# Side-chain replacements in a minibinder against a DUF1877 protein

The target is a DUF1877 domain-containing protein from Bacteroidota.

Target sequence: MRIEIFDSEYLNIVELNTTGDDENYVKGDSESKFIESEVFNIFTNCFENANKLYEYFGATKYNSRKIVPLRNELKKKLEEFETIDTIQAFHAHIEQIFLGGDFIDELSLEDPDWETKWKYYLDKLIIVCKGLIELADKCIEEQRILWVIGY

Starting binder sequence: MSEIKRIFLAGFLRRLRQYVLRDLKTGDKADVLAKYRDILESYLFEELGVPTDDPEFIQVVKDFFKQFQ

This is the structural model for those sequences.
Amino acid sequence: MRIEIFDSEYLNIVELNTTGDDENYVKGDSESKFIESEVFNIFTNCFENANKLYEYFGATKYNSRKIVPLRNELKKKLEEFETIDTIQAFHAHIEQIFLGGDFIDELSLEDPDWETKWKYYLDKLIIVCKGLIELADKCIEEQRILWVIGY
Amino acid sequence: MSEIKRIFLAGFLRRLRQYVLRDLKTGDKADVLAKYRDILESYLFEELGVPTDDPEFIQVVKDFFKQFQ
């Protein structure tokens, strides 16, 4: 499981496209960013709360009316992550998320000792969260529409 | 289908099942299942390259939706 935002298309990913218009995204565009689905699940509430029309298995746009609420949700998520100071708090935070158990299951399968280095994994999620905020801020500054596409 | 593709399919099906169950709490059963059937079939054909007439395509779709009957 890649706990990062990356530049190349893969399977079971969410695409973040910033080069479309109000009607269309550009699938697999060279400027698109990608996140693995299990990692994106940690942030899905931010996207749902910012846009009630959000659909995981489809394309959702975050235009000028939606992008600021999305950034605010992501900043709130970042603050929540930054208050986590125990493994119990980390585990509880992830487990209460819809499909957060899938993240833990995948992490446990790939790294059976993940609990001894739980802070390393939280720090990776913080980096992802900051990357999403930066992307939202760039969309605001450059007047771009963020398209979020789940595969 | 390749072993790597089966691993991705298993992950996709786990995620898909949870979204079906969540949407069934508030949505019309026929409409919800039709939506997610289209999604699964598209994934198999478009992403995994499984032809729609392949016995594996047919069996995956059938087995997945049997659990909601």
């Amino acid at each position: 499981m890649r706990i990062e935002i990356f530049d190349s298309e893969y399977l079971n990913i969410v695409e973040l496209n910033t080069t479309g218009d109000d009607e269309n995204y550009v699938k697999g565009d060279s400027e698109s960013k990608f996140i693995e689905s299990e990692v994106f699940n940690i942030f899905t509430n931010c996207f749902e709360n910012a846009n009630k029309l959000y659909e995981y298995f489809g394309a959702t746009k975050y235009n000028s009316r939606k992008i600021v609420p999305l950034r605010n949700e992501l900043k709130k998520k970042l603050e929540e992550f930054e208050t986590i100071d125990t493994i119990q708090a980390f585990h509880a935070h992830i487990e209460q998320i819809f499909l957060g158990g899938d993240f833990i299951d995948e992490l446990s399968l790939e790294d059976p000792d993940w609990e001894t280095k739980w802070k390393y994994y939280l720090d990776k999620l913080i980096i992802v969260c900051k990357g999403l905020i930066e992307l939202a801020d760039k969309c605001i500054e450059e007047q771009r529409i963020l398209w979020v596409i789940g595969y | 289908m390749s072993e790597i593709k089966r691993i991705f399919l298993a992950g996709f099906l786990r995620r898909l099942r949870q979204y079906v169950l969540r949407d069934l709490k508030t949505g019309d059963k026929a409409d919800v299942l039709a939506k997610y059937r289209d999604i699964l079939e598209s994934y198999l054909f478009e992403e995994l390259g499984v032809p729609t007439d392949d016995p594996e395509f047919i069996q995956v779709v059938k087995d997945f939706f049997k659990q909601f009957q």

None of these binders has been made or assayed; all structures and binding effects are computed predictions.

## Candidate 1: Arg14Asn and Tyr19Ser

In the binder's first helix, Arg14 has no steady partner, while Tyr19 rests against the target's Tyr56, Phe57, Phe98 and Leu99. Replacing both leaves predicted stability about unchanged, and the starting design is kept. Ser19 only grazes the aromatic patch, and Asn14 hydrogen-bonds to the target's Asp102. The new bond may offset the lost packing, or Tyr19 may contribute less than its contacts suggest.

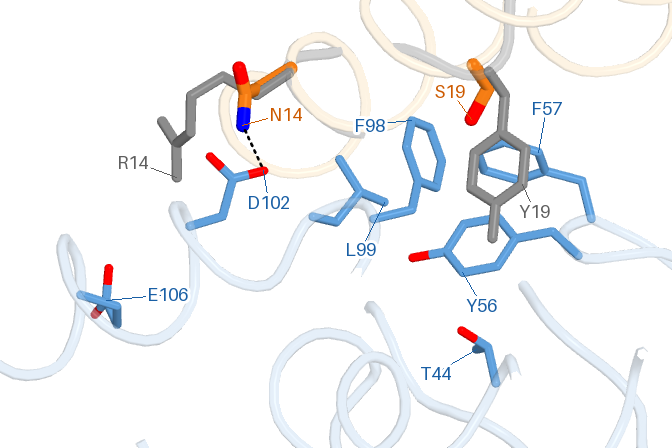
Tyr19Ser and Arg14Asn near the target's Tyr56, Phe57, Phe98 and Asp102, with old side chains gray, new ones orange and target residues blue. These views use one predicted model apiece and draw its polar contacts as dashes; some don't hold up in repeat predictions, and the text doesn't count them.

## Candidate 2: Lys35Asn and Tyr43Ile

On the binder's second helix, Lys35 forms a salt bridge with the target's Glu55, and Tyr43 hydrogen-bonds to its Asn12. The candidate is inferior by the score and is set aside. Asn35 finds no lasting partner, Ile43 lies against the target's Tyr151, and binder Phe8 loses its backbone hydrogen bond to Asn12. The added nonpolar contact apparently cannot repay the lost polar ones.

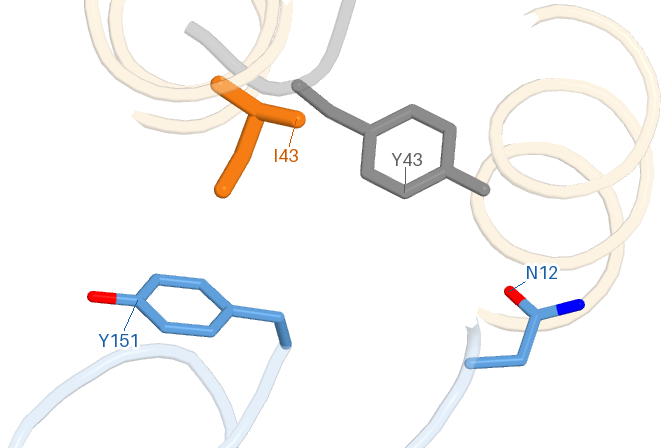
Tyr43Ile with the target's Asn12 and Tyr151.

## Candidate 3: Gly11Lys and Gln18Lys

Binder Gly11 merely brushes the target's Asn12, and Gln18 lies against its Phe98 and Leu99. The pair is predicted to stabilize the complex greatly, and this becomes the best design so far.

Lys11 forms a salt bridge with the target's Glu106. Lys18 keeps the nonpolar contacts and adds a bridge to Asp102, which binder Arg14 now also engages. Lysine probably suits this surface because its hydrocarbon stem can pack while its charged tip reaches an acidic helix. The gain belongs to the two replacements jointly.

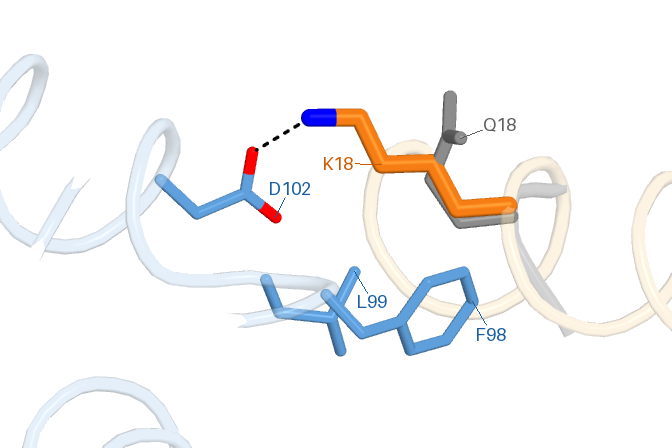
Gln18Lys with the target's Phe98, Leu99 and Asp102.

## Candidate 4: Phe12Leu and Leu16Trp

Binder Phe12 contacts the target's Phe57 and Tyr151, and Leu16, one turn along, also touches Phe57. Strong destabilization of the complex is predicted, so neither replacement is kept. Leu12 hardly reaches Tyr151, while Trp16 touches both rings. Binder Phe8 and Tyr43 lose their hydrogen bonds to the target's Asn12, suggesting that moving bulk along the helix disturbs how it sits.

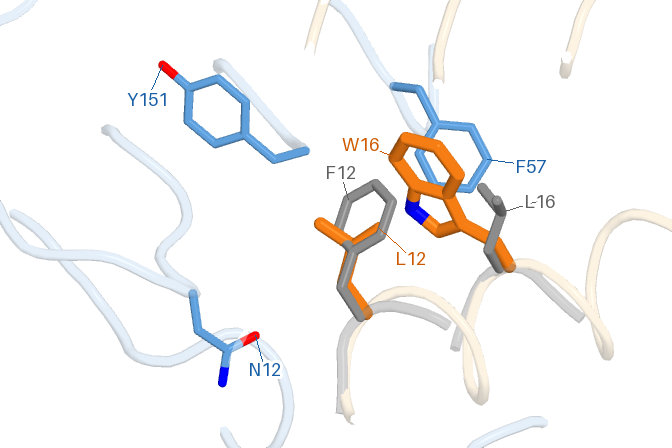
Leu16Trp and Phe12Leu with the target's Asn12, Phe57 and Tyr151.

## Candidate 5: Arg14Lys and Lys18Arg

Binder Arg14 now bridges to the target's Asp102 and Glu106, while Lys18 pairs with Asp102 and lies on Phe98 and Leu99. The exchange scores about level, and the best design so far stands. Lys14 pairs with Asp102 and Asp105; Arg18 keeps the packing and trades its salt bridge for a hydrogen bond to the Phe98 backbone. Either long, positive side chain seems acceptable here.

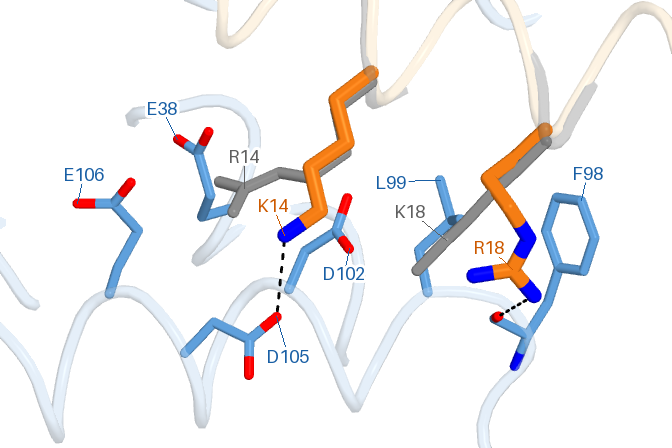
Lys18Arg and Arg14Lys with the target's Phe98, Leu99, Asp102, Asp105 and Glu106.

## Candidate 6: Arg15Ala and Arg22Asn

Binder Arg15 touches the target's Ser37, Tyr56, Phe57 and Leu99, with a salt bridge to Glu38 and a hydrogen bond to Tyr56. Arg22 pairs with the target's Glu48 and rests on Phe98. This candidate is superior by the score and becomes the best design so far.

Ala15 makes only glancing contact, and Asn22 retains Phe98. Binder Arg14 takes over Glu38 and Tyr43 gains the target's Tyr151, although Lys35 loses Glu55. The contacts do not fully explain the gain; Arg15 may have been crowded, or costly to bury.

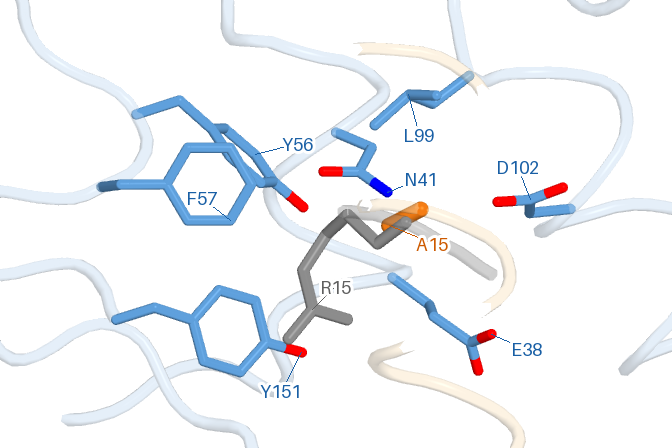
Arg15Ala with the target's Glu38, Tyr56, Phe57 and Leu99.

## Candidate 7: Lys18Asn and Leu48Lys

Binder Lys18 spans the target's Phe98, Leu99 and Asp102, and Leu48, on the second helix, touches its Leu11. These replacements are predicted to destabilize the complex severely and are dropped. Asn18 retains only Leu99, Lys48 lies against the target's Tyr151, and binder Phe8 loses its backbone bond to Asn12. Losing a salt bridge and putting charge at a nonpolar contact could each be costly.

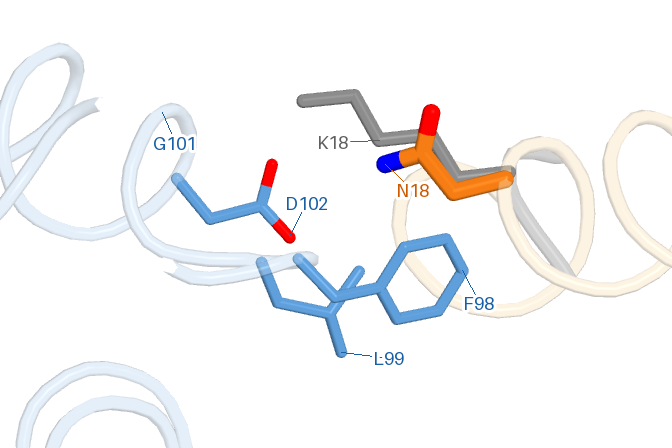
Lys18Asn with the target's Phe98, Leu99 and Asp102.

## Candidate 8: Leu16Met and Tyr43His

Binder Leu16 touches the target's Phe57; Tyr43 hydrogen-bonds to its Asn12 and packs against Asn12 and Tyr151. By the score, the result is inferior and is not carried forward. Met16 preserves the Phe57 contact, but His43 only skims Tyr151. Like isoleucine earlier, histidine probably lacks the reach to Asn12 that tyrosine's hydroxyl provides.

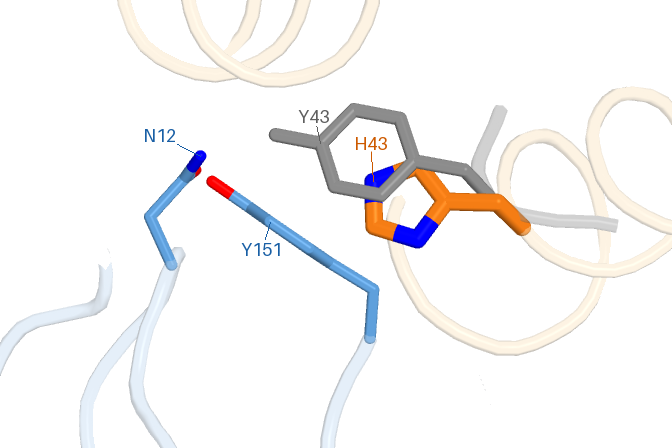
Tyr43His with the target's Asn12 and Tyr151.

## Candidate 9: Arg14Gly and Ala15Phe

Binder Arg14 forms salt bridges with the target's Glu38, Asp102 and Glu106, while Ala15 sits lightly near Tyr56, Leu99 and Asp102. The candidate is far inferior by the score and is discarded. Gly14 has no steady contact, and Phe15 presses against Glu38, Asp102 and Tyr151. A nonpolar ring probably serves these carboxylates poorly, and glycine also tends to weaken a helix.

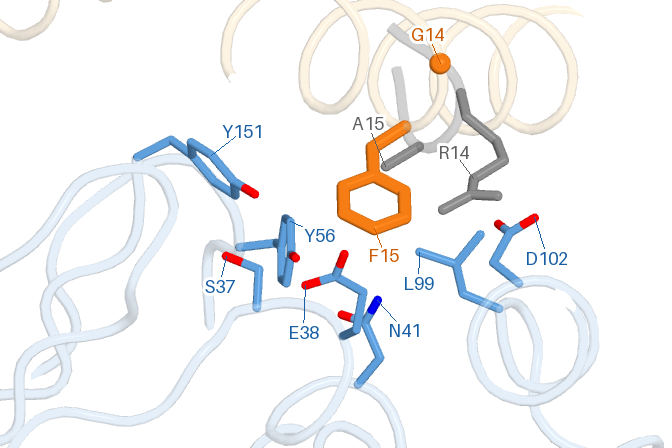
Ala15Phe and Arg14Gly with the target's Glu38, Asp102 and Tyr151.

## Candidate 10: Ile4Phe and Glu47Lys

Binder Ile4 scarcely meets the target's Tyr10, and Glu47 pairs with its Lys27. Predicted stability hardly moves, so the best design so far is retained. Phe4 packs against Tyr10, while Lys47 sits near the like-charged Lys27 but hydrogen-bonds to the Tyr151 backbone. Gains and losses may cancel, or these positions may matter little.

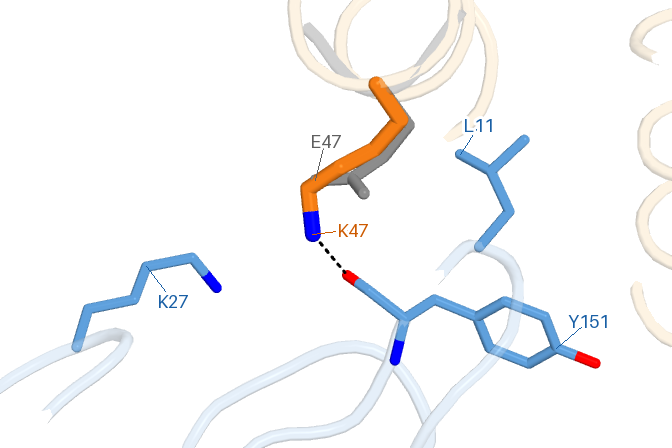
Glu47Lys with the target's Lys27 and Tyr151.

## Candidate 11: Phe8Trp and Tyr19Val

Binder Phe8 lies along the target's Tyr10, Leu11 and Asn12, with a backbone hydrogen bond to Asn12. Tyr19 covers the target's Tyr56, Phe57, Phe98 and Leu99. Together the replacements are predicted to destabilize the complex and are not adopted.

Trp8 keeps Leu11 and the hydrogen bond but loses the other packing, and Val19 loses Leu99. Since serine at 19 was tolerated in another pairing, tryptophan is the likelier cause, though this is not isolated.

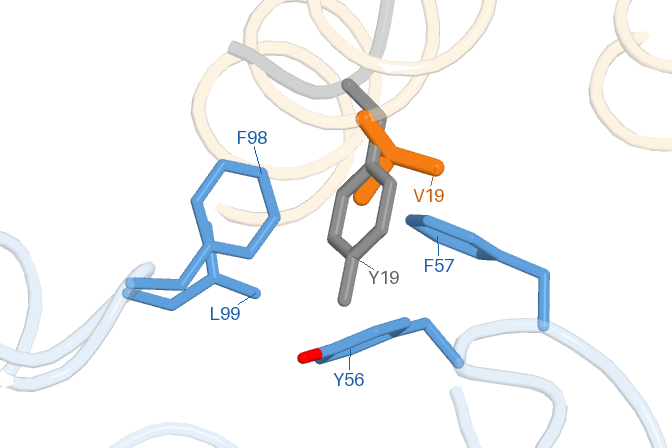
Tyr19Val with the target's Tyr56, Phe57, Phe98 and Leu99.

## Candidate 12: Phe12Tyr and Leu16Phe

Binder Phe12 and Leu16 share the target's Phe57, and Phe12 also reaches Tyr151. This pair is inferior by the score, leaving the best design so far in place. Both new rings keep the same partners, but binder Lys11 no longer packs against the target's Glu106, nor Tyr43 against Asn12. The contacts explain little, though extra bulk may shift the helices.

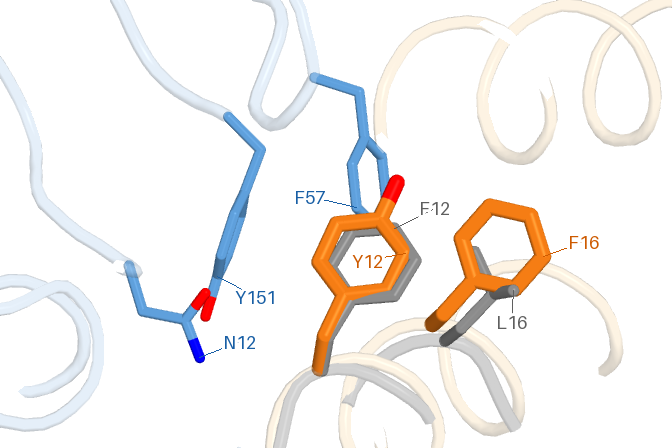
Phe12Tyr and Leu16Phe with the target's Phe57 and Tyr151.

## Candidate 13: Lys11Met and Tyr36Arg

Binder Lys11 pairs with the target's Glu106, and Tyr36, on the second helix, rests against its Phe57. A large predicted destabilization rules this candidate out. Met11 contacts the target's Asn12 instead, Arg36 barely reaches Glu55 and Phe57, and binder Phe8 loses its backbone bond. Methionine has roughly lysine's length without its charge, so the missing salt bridge plausibly adds to the cost of lost aromatic packing.

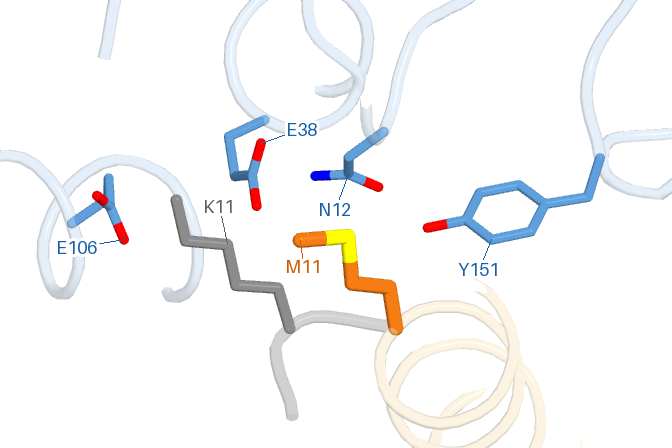
Lys11Met with the target's Asn12, Glu38 and Glu106.

## Candidate 14: Phe8Leu and Phe12Tyr

Binder Phe8 contacts the target's loop from Tyr10 to Asn12, and Phe12 its Phe57 and Tyr151. The score puts this candidate far below the best design so far, which stays. Leu8 loses Tyr10 and the backbone hydrogen bond; Tyr12 keeps its partners, but binder Tyr43 loses its packing. Leucine may fill the loop site poorly, although Tyr12, present in both this candidate and candidate 12, could share the blame.

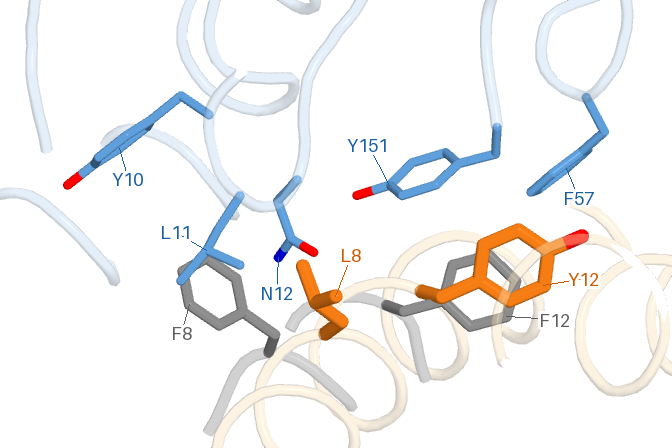
Phe8Leu and Phe12Tyr with the target's Tyr10, Leu11, Asn12, Phe57 and Tyr151.

## Candidate 15: Phe8Tyr and Lys11Phe

Binder Phe8 lies along the target's Tyr10, Leu11 and Asn12, and Lys11 bridges to Glu106. The replacements are predicted to destabilize the complex markedly and are left behind. Tyr8 retains only Leu11. Phe11 touches the target's Asn12, Glu38 and Glu106 but cannot form a salt bridge, and binder Tyr43 and Leu48 lose their hold on the loop. Both the loop and the acidic patch appear less well served.

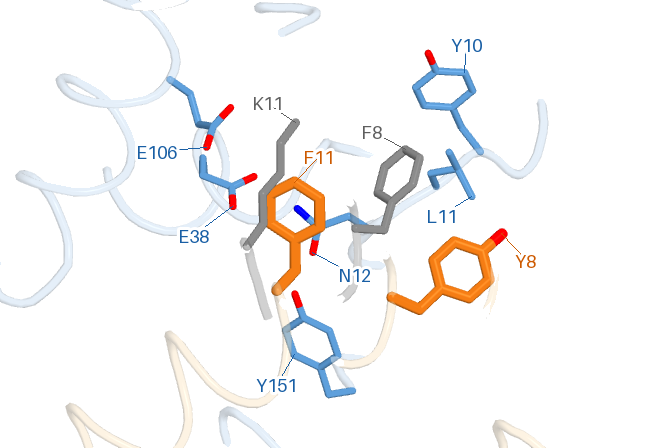
Lys11Phe and Phe8Tyr with the target's Leu11, Asn12, Glu38 and Glu106.

## Candidate 16: Lys11Gly and Lys18Gly

Binder Lys11 and Lys18 pair with the target's Glu106 and Asp102, respectively, and Lys18 also covers Phe98 and Leu99. With both replaced, the design is far inferior by the score, so the lysines stay. The glycines make only faint contacts, and binder Arg14 loses Asp102 too. This mirrors candidate 3 and suggests that the positive side chains work as a group, though glycine's flexibility may also contribute.

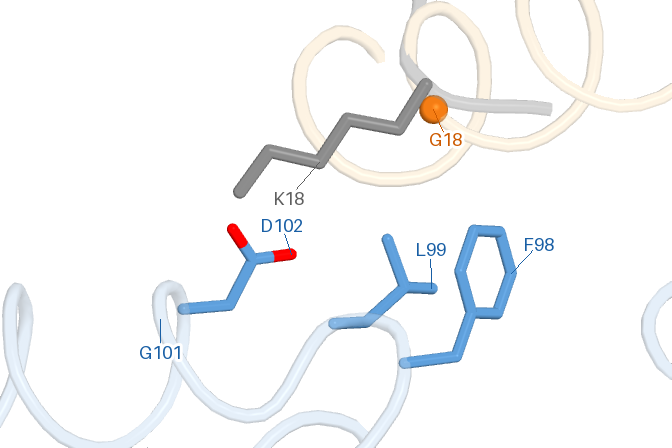
Lys18Gly with the target's Phe98, Leu99 and Asp102.

## The final design

The best overall is candidate 6, carrying Gly11Lys, Arg15Ala, Gln18Lys and Arg22Asn. It is far superior to the start by the score, and its interface is predicted with confidence.

Final binder sequence: MSEIKRIFLAKFLRALRKYVLNDLKTGDKADVLAKYRDILESYLFEELGVPTDDPEFIQVVKDFFKQFQ

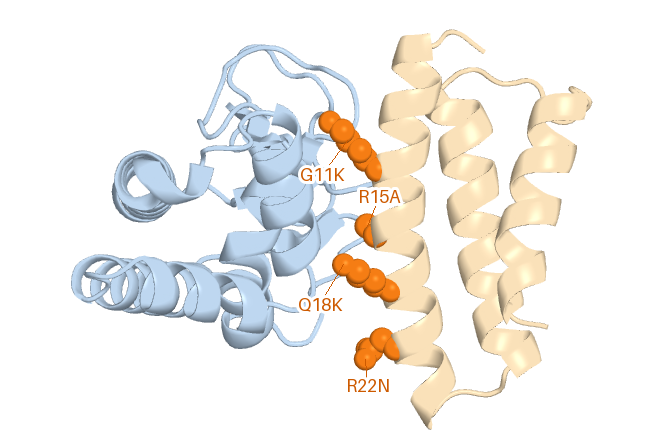
The final complex, with the target pale blue, the binder pale orange and side chains that differ from the start as orange spheres.

## What this target wants from a binder

The predictions favor long, positive side chains at binder positions 11, 14 and 18, facing the target's Glu38, Asp102 and Glu106. Lysine suits 11, either arrangement of lysine and arginine serves at 14 and 18, and a small residue is preferred at 15.

They also favor keeping binder Phe8, Tyr43 and Leu48 against the target's Tyr10–Asn12 loop, with the hydrogen bonds to Asn12 intact, and Phe12, Leu16 and Tyr36 around its Phe57. Binder positions 4, 19 and 47 appear more tolerant.

The changes to avoid are stripping charge from the positive cluster, adding bulk at 15 or 16, resizing the rings at 8, 12 or 43, and placing charge at 36 or 48. Because replacements came in pairs, each preference for a single position remains an inference.